# Nanobody design against Sphingomonas FliL

The target was the flagellar protein FliL from Sphingomonas.

Target sequence: MRRSLLRALLPLVLVAADRGADIRGYITDRPIVYVDPIELPLFEGGTISGRMRVRLALQASDSNGALRLYQQRPEARSALLIALIDFDRAECGPLAPINAERMSGVLNRAMQRTGMSDARQVLILEVTSEPI

Starting nanobody (numbered sequentially, not by an antibody scheme): QVQLQESGGGLVQAGGSLRLTCALSERTSNLYAVGWFRQPPGKEREFVASLYWSSGSPHYTDSVKGRFTISRDNAENTLYLQMNSLKTEDTAVYYCAARGLSRGSSYGRVDYWGQGTQVTVSS

A model of the two together, with the target as the first chain:
């Protein structure tokens, strides 16, 4: 379960540190912008054997940076998706744990290539899988 | 429910070989993946190798690639781990593991564990 919340008196979204929905990173003193979940097929040769679901967020440099990143979410998601496709093909197996350090490196380099300098860091929130 | 029983562990000199066997129960029709983990002395259990049950497609941790081979025998419901060019770092309790077809969980979830078999590689 998430988490504790910062209180806001007016129509602000309260956000627990390190967690929450896209709107919540917009208001927090830790400016985090959530990315819509990414789903990828897991391949076994030429056949789909399952599905991987990855939840990610972007840590912004500041509140104004978070606002700009929020507007660029589709472009950010596309870059992260492309990077995950390559990672999935190279690194993933049915019982192997995710190499979080390597995944983080691949995602952060992908964001750097976009030139979205407001994104300081990609955060990996959750990786799940489901067989077909 | 699937039951797993490992065998084939023992003492071997560095450079030697061992073959581990995991007998699986009769109820294997609902398996997604099977594999091997190991727990070295004083360390956390770590992934060694796995395969998709349907195709036998294998995956290995980097430290064992080229030395270990995971395989299965469809007729006998048996999983194997052939370990060649053994090193002292391979000393561990080896566990057979399986994941069923149930939905929705963290990546790499293991549903069933064996009791483990000791492998000791002496210098």
């Amino acid at each position: 379960m998430r988490r504790s919340l910062l209180r806001a008196l007016l129509p602000l979204v309260l956000v627990a540190a390190d967690r929450g929905a896209d709107i919540r990173g917009y208001i927090t003193d830790r400016p985090i912008v959530y990315v819509d979940p990414i789903e990828l097929p897991l391949f076994e040769g030429g056949t789909i054997s399952g599905r991987m679901r990855v939840r990610l967020a972007l840590q912004a440099s500041d509140s104004n940076g978070a606002l700009r990143l929020y507007q660029q979410r589709p472009e950010a998601r596309s870059a992260l998706l492309i990077a995950l496709i390559d990672f999935d093909r190279a690194e993933c197996g049915p019982l192997a744990p995710i190499n979080a350090e390597r995944m983080s490196g691949v995602l952060n380099r992908a964001m750097q290539r976009t030139g979205m300098s407001d994104a300081r860091q990609v955060l990996i929130l959750e990786v799940t899988s489901e067989p077909i | 429910q699937v039951q797993l029983q490992e065998s084939g562990g023992g003492l071997v000199q560095a450079g030697g070989s061992l073959r581990l066997t995991c007998a699986l129960s009769e109820r294997t029709s609902n398996l997604y993946a099977v594999g091997w983990f190991r727990q070295p002395p004083g360390k956390e259990r770590e992934f060694v190798a796995s395969l998709y049950w349907s195709s036998g497609s294998p995956h290995y941790t980097d430290s064992v690639k080229g030395r270990f081979t995971i395989s299965r025998d469809n007729a006998e419901n048996t999983l194997y781990l052939q370990m060649n060019s053994l090193k002292t770092e391979d000393t561990a309790v080896y566990y057979c593991a399986a994941r069923g077809l149930s939905r929705g969980s963290s990546y790499g979830r293991v549903d069933y564990w064996g009791q483990g078999t000791q492998v000791t590689v002496s210098s």

All structures and binding effects described here were predicted by computation, and none was measured.

## CDR2 and the FliL loop

Round 1 tried S50→G in CDR2, where the serine lay against FliL L95. Predicted binding was essentially unchanged, and the starting design remained the template, the running best on which mutations were made. The glycine only grazed FliL P94, suggesting that the serine's small contact had contributed little.

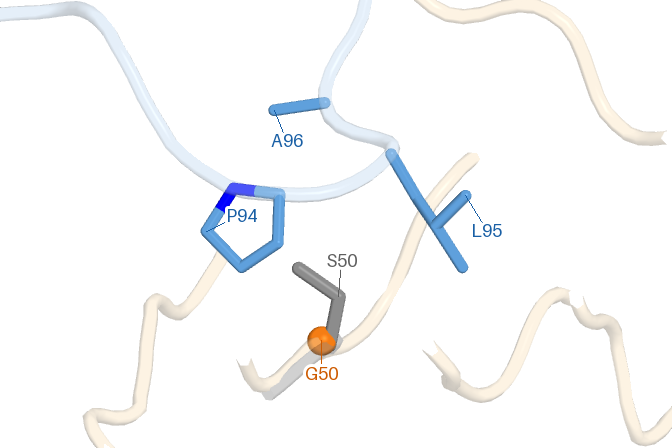
S50→G near FliL P94, L95 and A96, with the old side chain in gray, the new one in orange and target residues in blue. In every panel, a dashed line is a polar contact in that particular model; some don't hold up in repeat predictions, and the text doesn't count them.

## CDR3 along the FliL strand

Round 2 combined A97→Y + R103→A + Y107→R. Binder A97 had skimmed FliL L95, and R103 had formed a salt bridge with FliL E130 while lying near the like-charged R51. Binder Y107 had nestled among FliL L42, M52, C92, I98 and V127 to S129, hydrogen bonding to the backbones of G93 and V127. The combination was predicted to be harmful. No reliable pose emerged, though putting a charge into a largely hydrophobic site is one plausible cause.

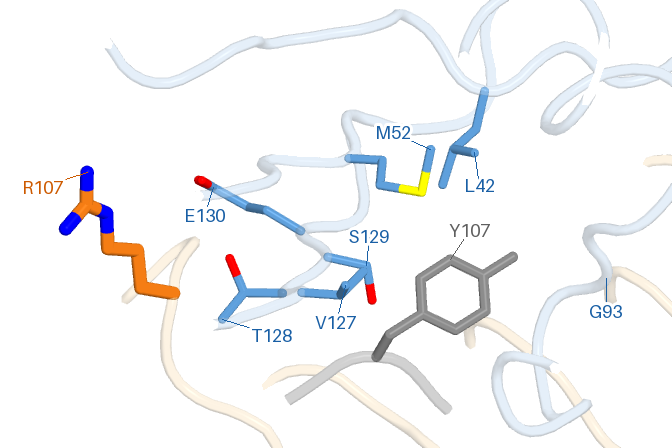
Y107→R, overlaid on the template's pose, with FliL L42, M52, G93 and V127 to E130.

Round 3 made S57→P + S105→A + Y107→F. Binder S57 had lightly touched FliL E44, S105 had paired its backbone with FliL S129, and Y107 had filled the hydrophobic site. The variant came out behind in the prediction and could not be placed with confidence. Phenylalanine lacks the tyrosine hydroxyl and proline restricts the backbone, so either might have mattered.

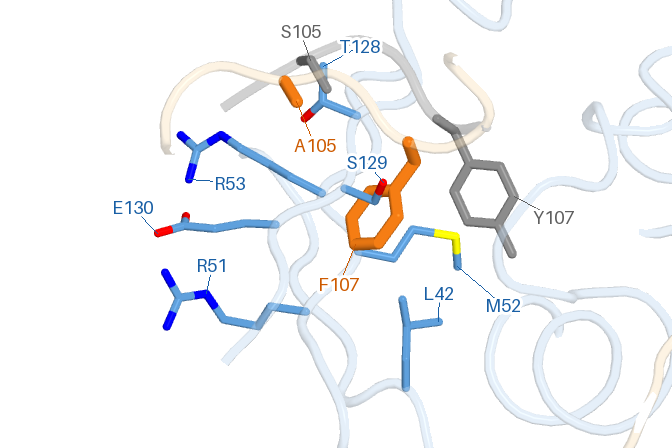
Y107→F and S105→A, overlaid on the template's pose, with FliL L42, R51 to R53 and T128 to E130.

Round 4 introduced G104→E at a glycine that had only brushed FliL S129 and E130. Predicted binding was improved, and this design became the template. The glutamate formed a salt bridge with FliL R53, hydrogen bonded to T128 and rested against T128 and E130. Elsewhere, binder R99 gained contact with FliL P131, while binder R103 lost its salt bridge. A side chain able to reach this polar surface probably outweighed that loss.

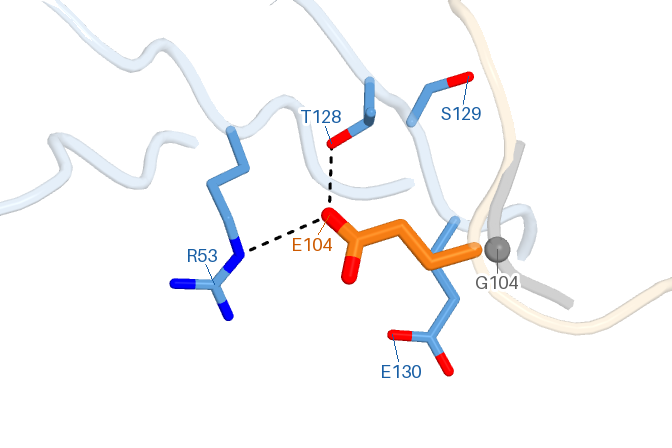
G104→E with FliL R53, T128, S129 and E130.

Round 5 tested L101→I + S105→H + Y107→M. Binder L101 had made marginal contact with FliL P131 and I132, while S105 and Y107 had held backbone hydrogen bonds to FliL S129 and V127. The predicted effect was strongly negative. With no dependable pose, the cause stayed uncertain, but methionine may have been a poor substitute for the tyrosine ring, or histidine may have crowded the strand.

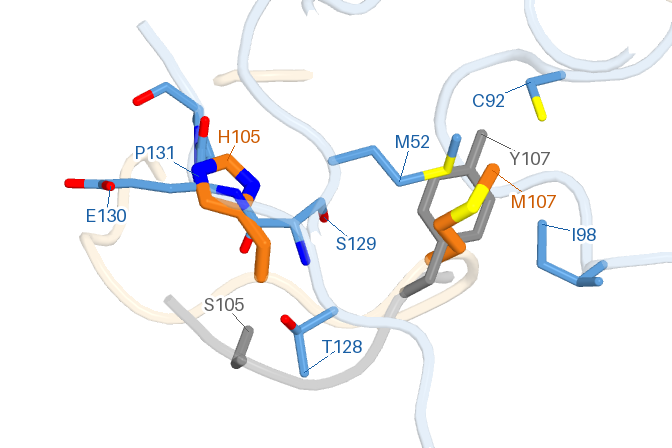
Y107→M and S105→H, overlaid on the template's pose, with FliL M52, C92, I98 and T128 to P131.

## CDR1 beside FliL L95

In round 6, G35→A added a methyl group to a residue just within reach of FliL L95. It was predicted to be harmless but no help, and was not kept. The alanine and binder R99 now pressed on that leucine, while binder F37 and S50 no longer did, so the mutation seems to have merely redistributed the packing.

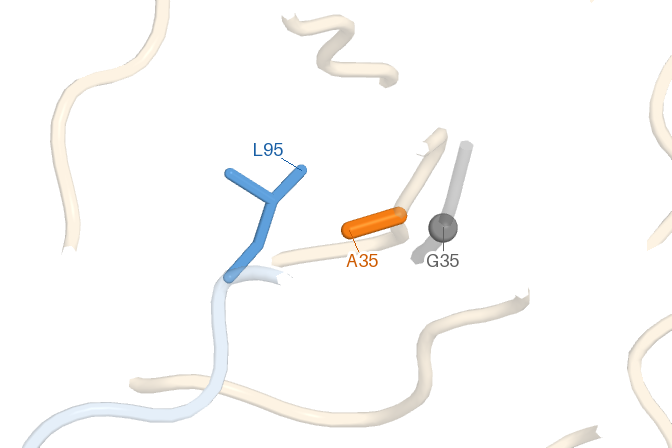
G35→A beside FliL L95.

## CDR3 and the FliL C-terminus

Round 7 brought together L101→R + E104→R + S106→M. Binder L101 had sat loosely by FliL P131 and I132, E104 had bonded to FliL R53 and T128, and S106 had skimmed FliL V127 to S129. The variant came out ahead in the prediction, and all three mutations entered the template.

Binder R101 lay against FliL P131 and hydrogen bonded to the I132 backbone. Binder R104 kept the bond to FliL T128 and formed a salt bridge with E130, despite the nearby positive charges of R51 and R53. Binder M106 made only slight contact. The new contacts point toward the arginines as the source of the gain, but no mutation was isolated.

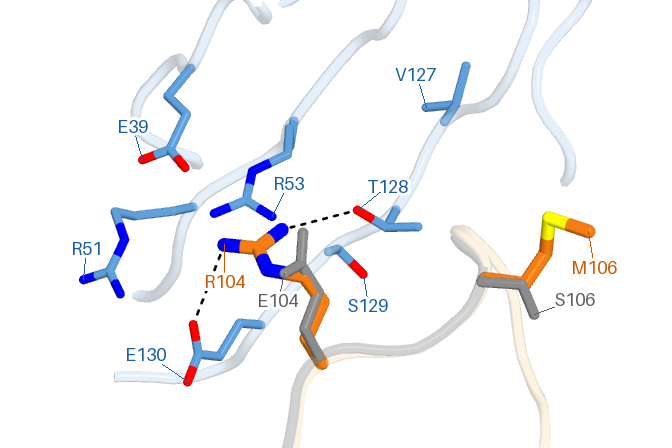
E104→R and S106→M with FliL R51, R53 and V127 to E130.

## The surface around FliL E44 and S49

Round 8 changed CDR2 with Y52→T + S55→V + H59→N. Binder Y52 had covered FliL E44, S49 and P94, S55 had hydrogen bonded to FliL E44, and H59 had rested on FliL G93. Predicted binding was greatly reduced. The threonine hydrogen bonded to FliL E44 but no longer packed against S49 or P94, and the asparagine scarcely reached the target. Binder positions 54 and 55 also lost their hydrogen bonds to FliL E44. Thinner packing and a less well satisfied carboxylate probably both contributed.

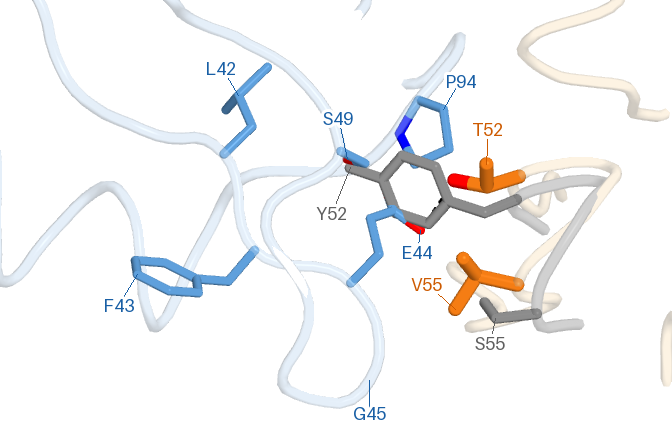
Y52→T and S55→V with FliL L42 to G45, S49 and P94.

Round 9 applied Y32→N + R101→L + V110→I. Binder Y32 had hydrogen bonded to FliL S49 and leaned on P131, R101 had engaged FliL P131 and I132, and V110 had grazed FliL L95. The set was predicted to be very harmful, and no trustworthy pose was found. Removing the tyrosine and arginine together may have loosened the hold on the target's C-terminus.

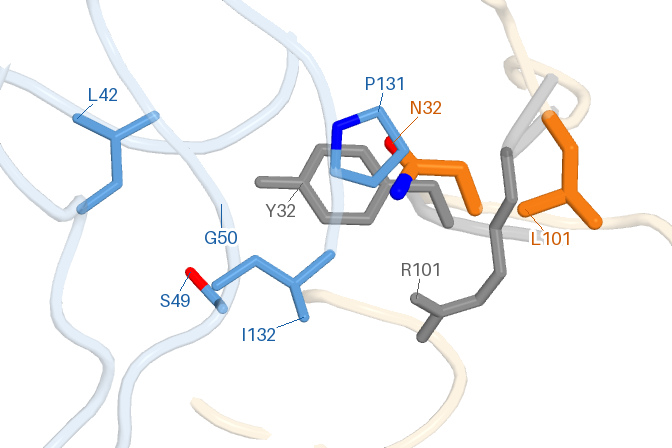
Y32→N and R101→L with FliL L42, S49, G50, P131 and I132.

## CDR3 between the FliL loop and strand

Round 10 made G108→D, at a glycine in faint contact with FliL L95 and A96. The predicted effect was positive, and the mutation was carried forward. The aspartate had no steady target contact, but the pose shifted. Binder Y32 and R99 gained contacts with FliL P94, and H59 with FliL C92, while binder F47 left FliL P97 and binder S50 and S54 lost hydrogen bonds.

In this template, binder M106 occupied much of the hydrophobic site originally held by Y107, which now lay against FliL I98, A100 and V127. Binder R104 had taken over the backbone bond to FliL S129. The benefit was probably indirect, perhaps because replacing a flexible glycine favored another CDR3 conformation.

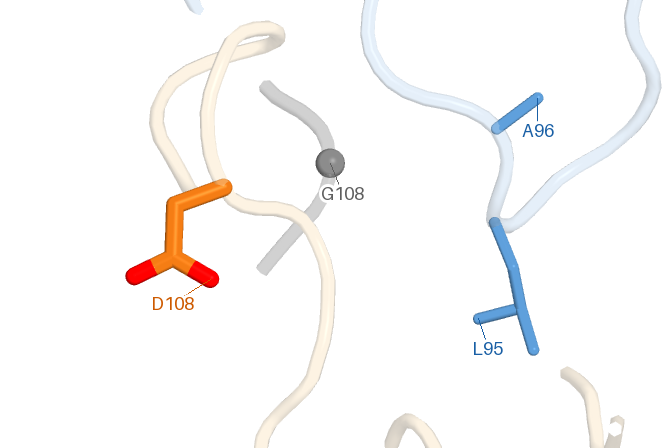
G108→D with FliL L95 and A96.

Round 11 tried S55→D + S105→G + Y107→S. Binder S55 had hydrogen bonded to FliL E44, S105 had brushed FliL V127 and T128, and Y107 had covered FliL I98, A100 and V127. The variant fell far behind in the prediction, and its placement was unresolved. Likely liabilities were an acid beside FliL E44, a floppier CDR3 and the loss of aromatic packing.

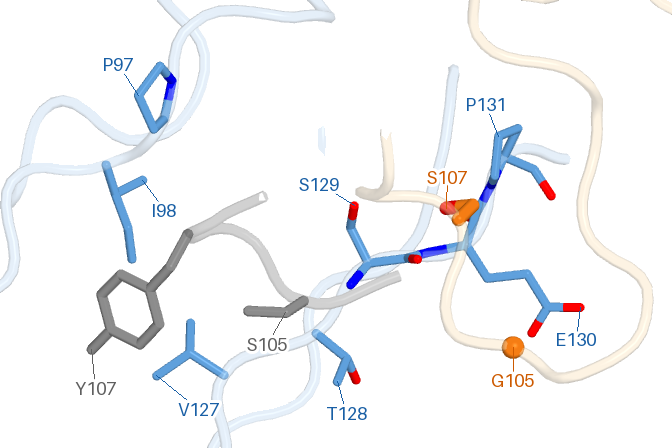
Y107→S and S105→G, overlaid on the template's pose, with FliL P97, I98 and V127 to P131.

Round 12 combined S102→G + R104→G + M106→S. Binder S102 had lightly touched FliL S129 to P131, and R104 had paired with the FliL S129 backbone. Binder M106 had sat among FliL M52, I98 and V127 to S129, with backbone hydrogen bonds to I98 and V127. Predicted binding was sharply reduced. The new residues made only glancing contacts, and although binder S105 picked up the bond to FliL S129, binder Y32 and R99 lost contacts. The smaller side chains apparently left CDR3 poorly anchored.

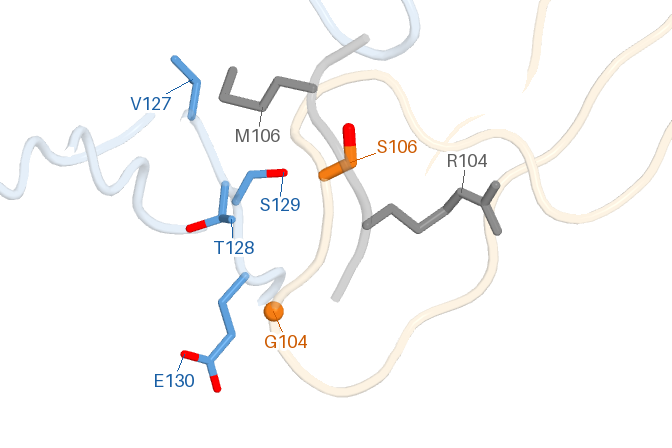
M106→S and R104→G with FliL V127 to E130, the old binder overlaid on the new pose.

Round 13 tested M106→S alone, replacing the methionine seated among FliL M52, I98 and V127. The predicted effect was again strongly negative. The serine hardly reached the site, the backbone bonds at this position disappeared, and binder R103 lost its hold on FliL T128. This mutation was therefore enough for a large predicted loss. Since serine can make the same backbone bonds, the methionine side chain probably held the loop where they could form.

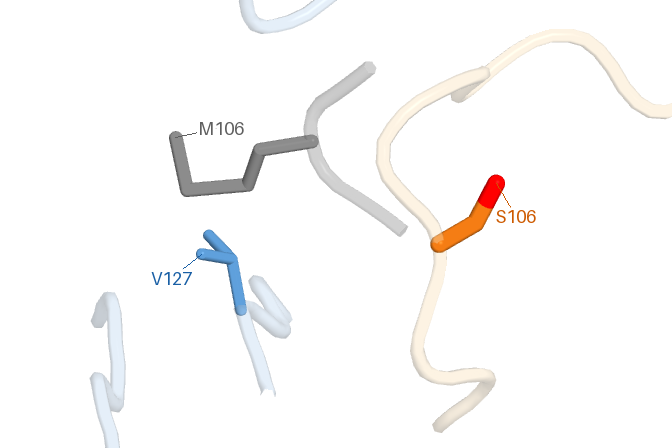
M106→S with FliL V127, the old binder overlaid on the new pose.

## Across CDR2 and CDR3

Round 14 introduced Y52→L + S102→R + R104→M. Binder Y52 had rested on FliL E44 and P94, S102 had skimmed FliL S129 to P131, and R104 had bonded to the FliL S129 backbone. The mutations were predicted to be harmful together. The new residues kept much the same contacts, so these did not explain the result. Indirect losses may have mattered, as hydrogen bonds vanished from binder S55 to FliL E44 and from binder R109 to FliL P94.

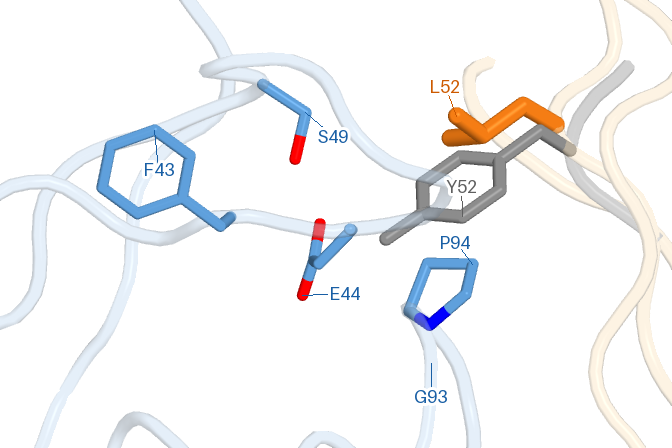
Y52→L with FliL F43, E44, S49, G93 and P94.

Round 15 made H59→T + R104→Q + M106→V. Binder H59 had lain against FliL C92 and G93, R104 had paired with FliL S129, and M106 had filled the hydrophobic site. The design came out far behind in the prediction. The backbone bonds at binder positions 104 and 106 survived, but the valine no longer packed against FliL S129 and the threonine lost FliL C92. Binder R99 and R109 also lost hydrogen bonds to the target backbone. A short, branched valine may fit less well than methionine, although its effect was not separated from the others.

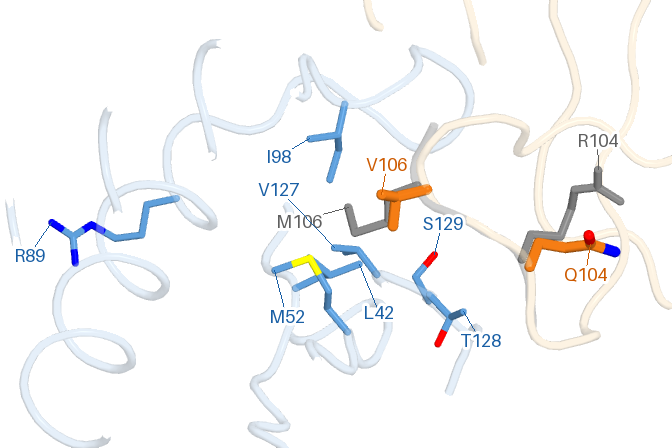
M106→V and R104→Q with FliL L42, M52, I98 and V127 to S129.

## The whole interface

The best design was the template from round 10, carrying L101→R + G104→R + S106→M + G108→D. Its predicted binding was greatly improved over the start, and its interface was modelled with moderate confidence.

Final sequence: QVQLQESGGGLVQAGGSLRLTCALSERTSNLYAVGWFRQPPGKEREFVASLYWSSGSPHYTDSVKGRFTISRDNAENTLYLQMNSLKTEDTAVYYCAARGRSRRSMYDRVDYWGQGTQVTVSS

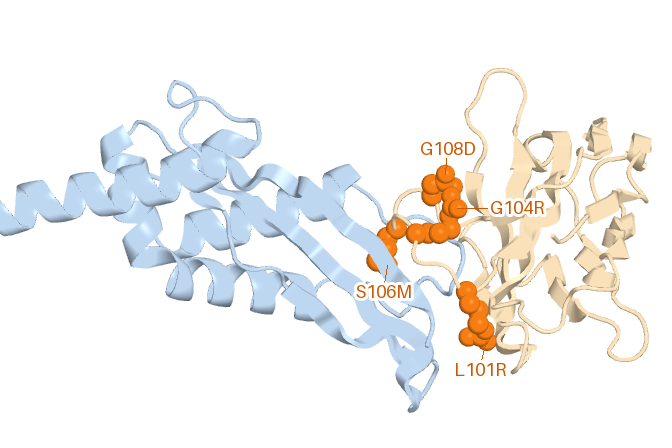
The final complex, with FliL in pale blue, the nanobody in pale orange and side chains that differ from the start as orange spheres.

The predictions favored a CDR3 that paired its backbone with FliL V127 and S129 and placed a long hydrophobic side chain among FliL M52, I98 and V127. Binder M106 was the best-supported anchor, with the aromatic Y107 beside it and D108 apparently shaping the loop. Long charged side chains suited binder position 104, where both glutamate and arginine appeared in improved designs, and arginine at 101 reached the target's C-terminus.

Outside CDR3, the favored design kept binder Y32, Y52 and H59 as rings against the FliL C92 to P94 loop, F37 and F47 around FliL L95, and S55 as a hydrogen bond donor to FliL E44. The predictions argued most directly against a small polar residue at binder position 106. They also disfavored replacing binder Y32, Y52, S55, H59 or Y107, although those positions were only ever changed alongside others.